Side-chain recognition between a minibinder and a tetratricopeptide repeat protein

The target is a tetratricopeptide repeat protein from Actinomycetes.

Target sequence: MPLLKKVLTDRVRLLGDEHPDTLTSRANLAAAYWQAGRTNDAIPLLKKVLTDRVRLLGDEHPNTLTSRANLAAAYWQAGRTNDAITLLKKVLTDRVRLLGDEHPDTVAAARVLGVWRAAA

Starting binder sequence: MSEKEELREIEEEFSALRDEYEELERTAPDDPEAQERMLEILEEMKALVEELGERIEEAEDPEVTARLQDALIGKSATVQADRKALLRRIRRR

Here is the predicted structure of the unmutated complex.
Amino acid sequence: MPLLKKVLTDRVRLLGDEHPDTLTSRANLAAAYWQAGRTNDAIPLLKKVLTDRVRLLGDEHPNTLTSRANLAAAYWQAGRTNDAITLLKKVLTDRVRLLGDEHPDTVAAARVLGVWRAAA
Amino acid sequence: MSEKEELREIEEEFSALRDEYEELERTAPDDPEAQERMLEILEEMKALVEELGERIEEAEDPEVTARLQDALIGKSATVQADRKALLRRIRRR
Repeated sequence: MPLLKKVLTDRVRLLGDEHPDTLTSRANLAAAYWQAGRTNDAIPLLKKVLTDRVRLLGDEHPNTLTSRANLAAAYWQAGRTNDAITLLKKVLTDRVRLLGDEHPDTVAAARVLGVWRAAA
Repeated sequence: MSEKEELREIEEEFSALRDEYEELERTAPDDPEAQERMLEILEEMKALVEELGERIEEAEDPEVTARLQDALIGKSATVQADRKALLRRIRRR
């Protein structure tokens, strides 16, 4: 985790806050927080990445959809189940339209959403 | 073996386990032996996600890690969801 924080700090300084490599570094740090169970540290990073990818790449770009799905997973782990389901429903709808029902990413989103709805 | 090849091999192993899991779920979802194998697969996939996370933290090449990192949370969430659903199905037997 210290290496990922340093990489992010350096990239913000050298490349700017919204550079694609800076966004990748922020997403990497968020995933590390997620893996450590530090969900409350991951969420602000994931929100920032999603916001910037929507602005820079558009709402339906594959990387934007991934960022939205990642934020949904973080909300779910934090107990924010309604927020999580809302975000994942949008991801599923967009992936069905863009990739089709049988695409692995579409299938994965549908599987997770089904489990979340049953548990909520 | 390069960082890129190592990460690709982990991803390929994860995908193969996912395919076996989904085949068992489709063909024999209530069979106790299939359910036991499915639990083993989920534990193996969980271990691979943890290994990906560790290697990504240590990786020096950001392009090598970028594609894997964006998918890492999704892989973890899917494994967690499938485990919860499978344990609920087993407990209802």

Nothing here is measured experimentally: all structures and binding effects are computational predictions.

1. The binder is altered by I73V, at a third-helix isoleucine that lies against the target's Ala31, Trp34, Leu46 and Asn70. Its predicted grip is thereby loosened. No reliable bound arrangement emerges, so the idea that the shorter valine underfills this site is tentative. The starting design remains the running best.

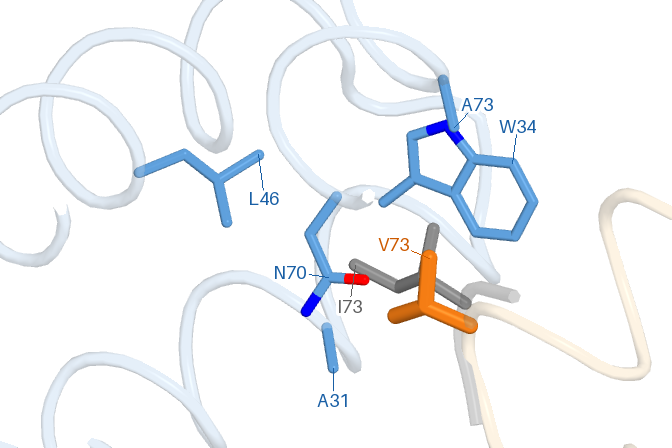
Close-up of I73V with the target's Ala31, Trp34, Leu46, Asn70 and Ala73, showing the old side chain in gray, the new one in orange and target residues in blue. Each close-up shows one of several predicted models, with close polar atoms joined by dashes; the text follows the consensus of the predictions, so the two can differ.

2. Lys84, in the binder's third helix, only grazes the target's Val115. With K84E, predicted binding goes up. Glu84 rests more fully against Val115, presumably through its methylene groups. A negative charge may also suit the neighborhood of the target's Arg111, although no salt bridge from Glu84 appears. This design becomes the running best.

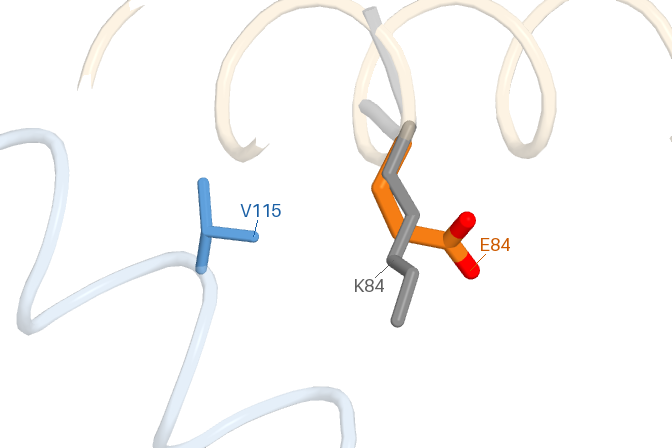
Close-up of K84E with the target's Val115.

3. Tyr21, in the binder's first helix, brushes the target's Arg111. Under Y21D, the computed affinity moves downward. Asp21 finds no lasting partner, the binder's Glu25 loses its salt bridge to Arg111, and its Leu72 leaves the target's Gln35. The aromatic ring may help position the arginine in a way that a short carboxylate cannot.

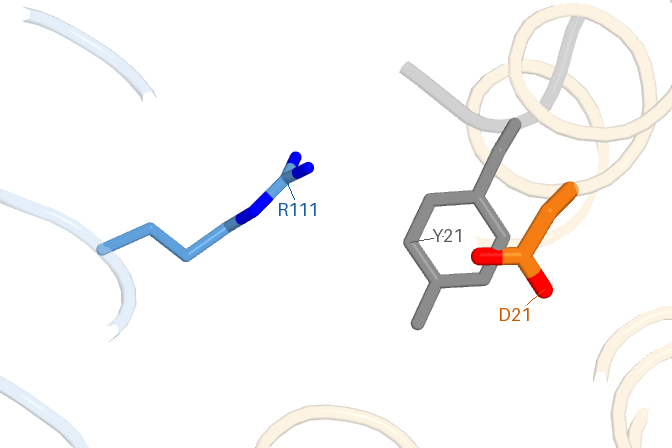
Close-up of Y21D with the target's Arg111.

4. I73N replaces the binder isoleucine that meets the target's Ala31, Trp34, Leu46 and Asn70. In short, the prediction is far worse. Asn73 retains only the contact with Asn70. A polar amide is probably a poor match for this largely hydrophobic site, where burial would cost it its hydrogen bonds to water.

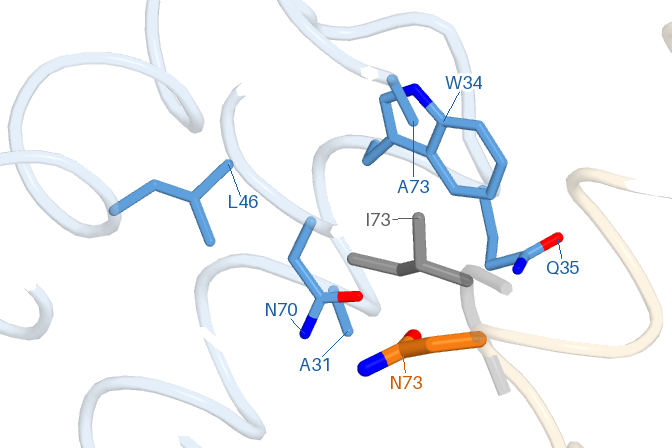
Close-up of I73N with the target's Ala31, Trp34, Gln35, Leu46, Asn70 and Ala73.

5. The binder's Ala77, in the third helix, lightly touches the target's Trp34, Ala73 and Val112. For A77S, the predicted outcome is essentially no change in affinity. Serine keeps the same light contacts, and the binder's Gln69 gains a hydrogen bond to the backbone of the target's Asn28. There seems to be room for a hydroxyl but no reward for it, and alanine stays.

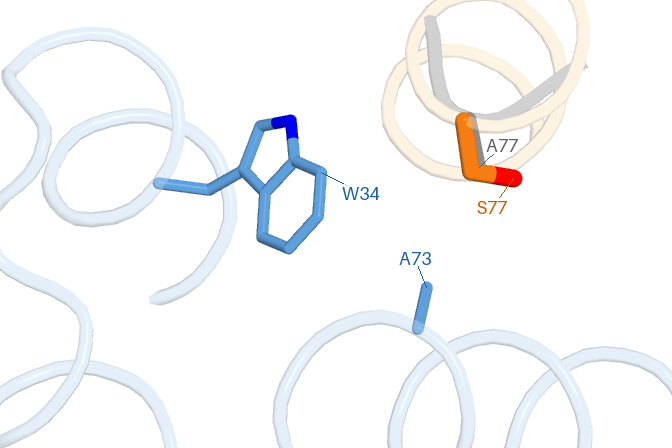
Close-up of A77S with the target's Trp34 and Ala73.

6. The mutation S76V alters a third-helix serine that sits against the target's Trp34. The binder's modelled hold is thereby weakened. Valine still meets Trp34, so the contacts alone do not explain the loss. A small polar group may suit this spot better than a larger hydrocarbon.

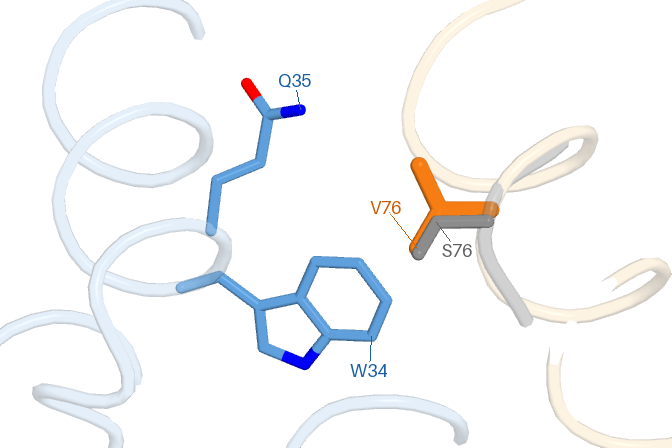
Close-up of S76V with the target's Trp34 and Gln35.

7. Ala81, in the binder's third helix, nestles against the target's Val112 and Val115. With A81G, predicted binding goes down sharply. Glycine loses Val112 and only skims Val115. The alanine methyl probably fills a small hydrophobic space between the valines, and glycine's flexibility may also destabilize the helix.

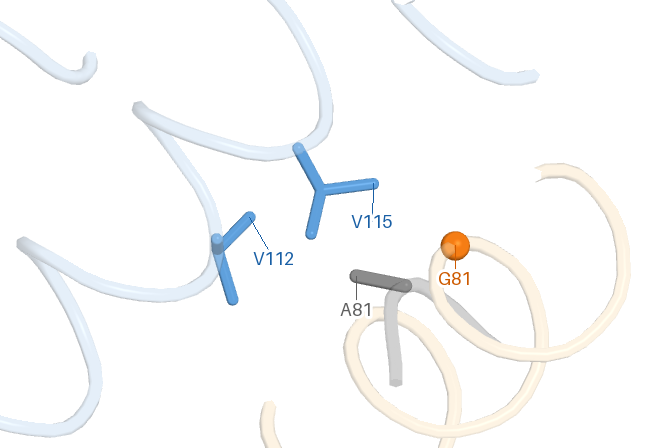
Close-up of A81G with the target's Val112 and Val115.

8. I73V is now made in the binder carrying K84E, where Ile73 still contacts the target's Ala31, Trp34, Leu46 and Asn70. The computed affinity moves downward. Valine keeps three of these partners but misses Leu46, and the binder's Arg88 parts from the target's Ala119. Isoleucine's extra carbon appears to supply the reach to Leu46.

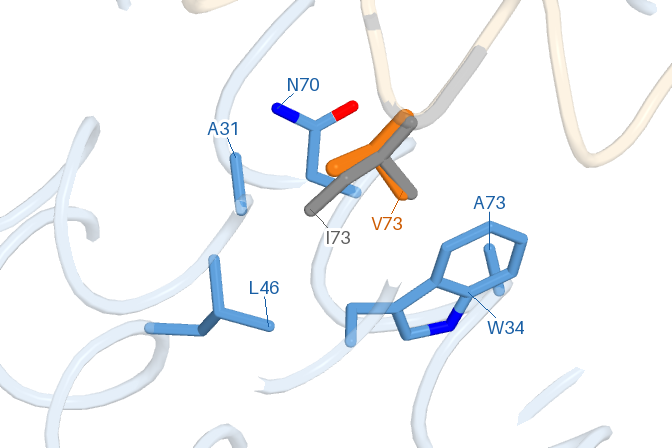
Close-up of I73V with the target's Ala31, Trp34, Leu46, Asn70 and Ala73.

9. L72I exchanges a third-helix leucine, which leans on the target's Gln35, for its isomer. In a word, the prediction is neutral. Ile72 meets the target's Ala31 instead, and the binder's Gln69 picks up the target's Thr24. One contact seems to be traded for a comparable one, and the running best keeps leucine.

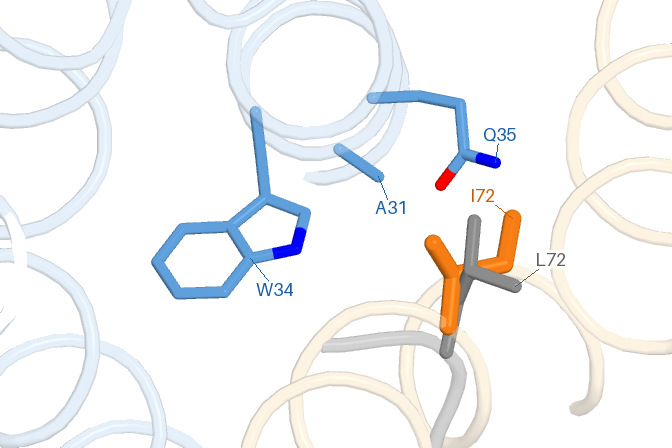
Close-up of L72I with the target's Ala31, Trp34 and Gln35.

10. I73H puts an imidazole in place of the binder side chain that spans the target's Ala31, Trp34, Leu46 and Asn70. The predicted outcome is a loss of affinity. His73 touches Trp34 and Asn70 and forms a hydrogen bond to the latter, but gives up Ala31 and Leu46. The new bond apparently cannot repay the lost hydrophobic fit.

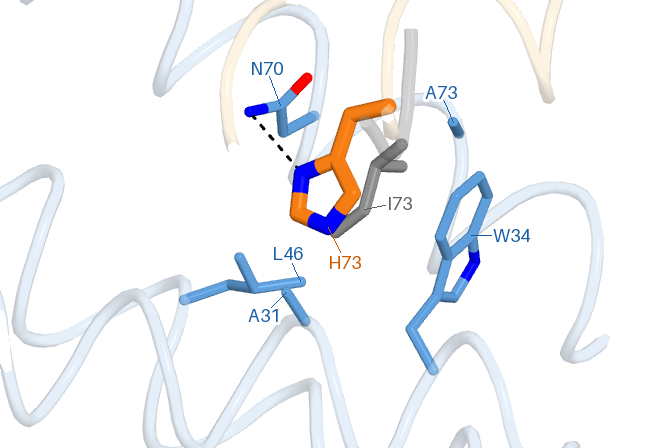
Close-up of I73H with the target's Ala31, Trp34, Leu46, Asn70 and Ala73.

11. The binder is altered by A81K, at the alanine lodged against the target's Val112 and Val115. Its predicted grip is thereby greatly loosened. The complex cannot be modelled with confidence, so the new contacts are unknown. A long, charged lysine is probably too large for the space, which together with the glycine result suggests a narrow size requirement.

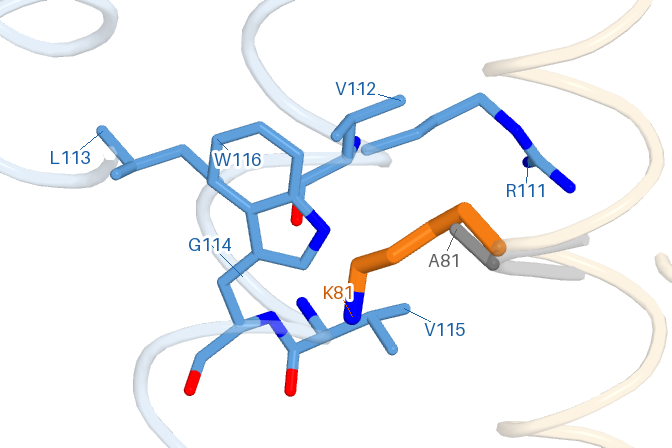
Close-up of A81K, laid onto the earlier design's pose, with the target's Arg111, Val112, Leu113, Gly114, Val115 and Trp116.

12. Thr78, in the binder's third helix, rests on the target's Val112. With T78N, predicted binding stays about where it is. Asn78 makes only glancing contact with the target's Ala108 and Val112, and the binder's Leu72 loses the target's Gln35. Close packing at position 78 seems to matter little, and threonine is retained.

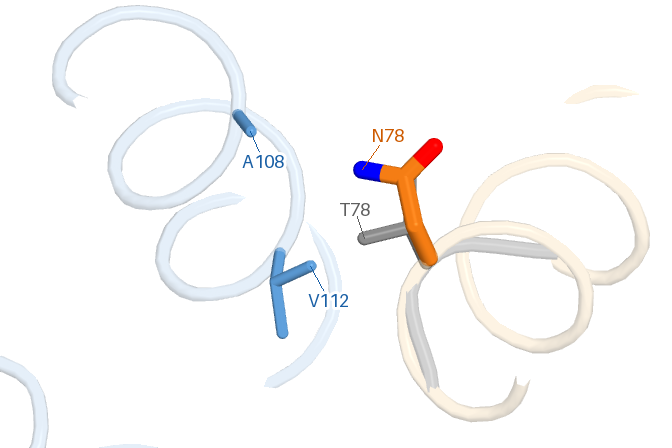
Close-up of T78N with the target's Ala108 and Val112.

13. Gln69, in the binder's third helix, lies against the target's Asn28. Under Q69A, the computed affinity moves strongly upward. Alanine keeps the Asn28 contact, while the binder's Leu72 shifts from the target's Gln35 to Ala31 and its Arg88 leaves the target's Ala119. A small, helix-favoring residue may let the helix seat more comfortably, with no flexible amide to immobilize. The running best now carries K84E+Q69A.

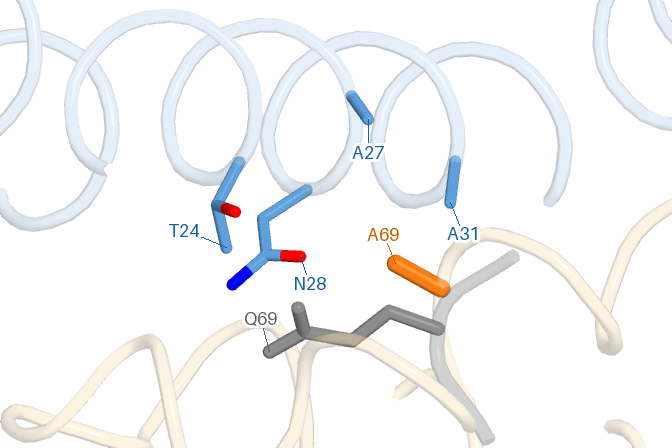
Close-up of Q69A with the target's Thr24, Ala27, Asn28 and Ala31.

14. L68A trims a third-helix leucine that has no persistent contact with the target. In a word, the prediction is better. Ala68 has no such contact either, so the interface offers no direct explanation, and the effect may lie in how the binder's own helices settle. The running best becomes K84E+Q69A+L68A.

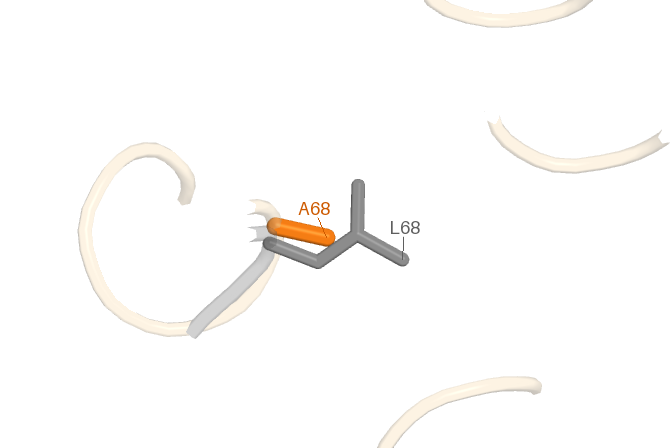
Close-up of L68A, with no target residue near enough to be drawn.

15. The binder's Asp70, in the third helix, forms a salt bridge with the target's Arg53 and a backbone hydrogen bond with the target's Asn70. For D70V, the predicted outcome is a large loss of affinity. No dependable bound structure is obtained. Valine cannot pair with arginine, so loss of the salt bridge is a plausible cause.

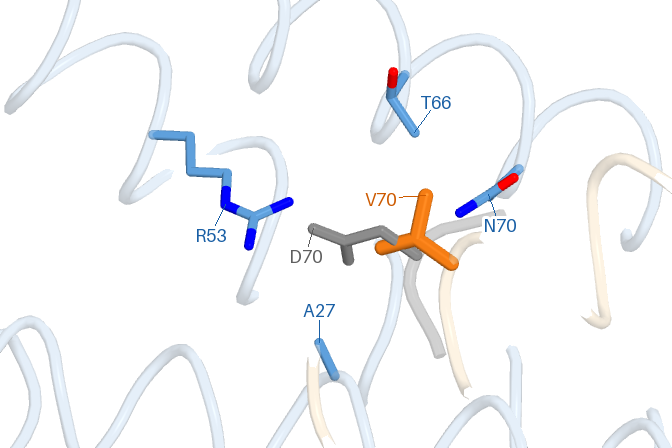
Close-up of D70V, laid onto the earlier design's pose, with the target's Ala27, Arg53, Thr66 and Asn70.

16. The mutation A59Y alters a binder loop residue that just reaches the target's Leu3. The modelled hold is thereby much weakened. Tyr59 finds no stable partner. The binder's Ile56 loses the target's Asn28, and its Thr65 trades a hydrogen bond to that residue for simple packing. The binder's Asp70 and Leu72 gain contacts with the target's Thr66 and Trp34, respectively. The bulky ring may disturb the loop and shift the flanking helices.

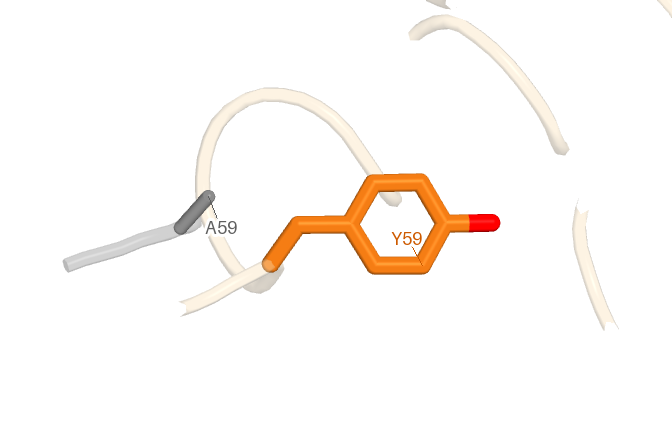
Close-up of A59Y, with no target residue near enough to be drawn.

17. In the running best, the binder's Ser76 both touches the target's Trp34 and forms a hydrogen bond to it. With S76L, predicted binding goes down. Leucine keeps the contact but not the bond. The binder's Glu57 loses its hydrogen bond to the backbone of the target's Met1 and meets the target's Ala32, while the binder's Leu72 leaves the target's Ala31. As with valine, a larger nonpolar group seems a poor substitute for serine.

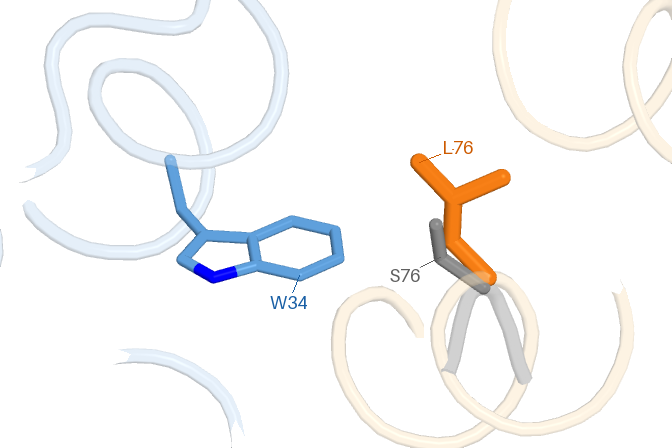
Close-up of S76L with the target's Trp34.

The best design overall carries K84E+Q69A+L68A. It is predicted to bind far better than the starting design, and its interface is modelled with confidence.

Final binder sequence: MSEKEELREIEEEFSALRDEYEELERTAPDDPEAQERMLEILEEMKALVEELGERIEEAEDPEVTARAADALIGKSATVQADREALLRRIRRR

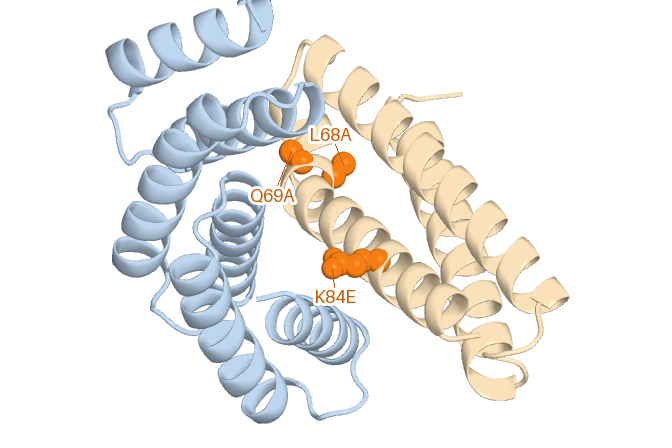
The whole final complex, with the target in pale blue, the binder in pale orange and the side chains that differ from the start as orange spheres.

The predictions favor a binder whose third helix carries most of the interface with closely sized side chains. Binder position 73 wants isoleucine, hydrophobic and long enough to reach the target's Leu46 beside Trp34. Position 81 wants alanine against the target's Val112 and Val115, position 76 a small polar serine at Trp34, and position 70 an aspartate facing Arg53. Alanine is favored at binder positions 68 and 69, and glutamate over lysine at 84, while 72, 77 and 78 tolerate the modest changes tried. The final model also pairs the binder's Glu25 and Asp82 with the target's Arg111, and its Glu63 with Arg11, although these positions are not varied.

The predictions argue against shorter or polar residues at binder position 73, glycine or lysine at 81, larger hydrophobic groups at 76, and valine in place of the charge at 70. They also disfavor aspartate for Tyr21 and a bulky ring at loop position 59, where residues that scarcely touch the target appear to support contacts made by others.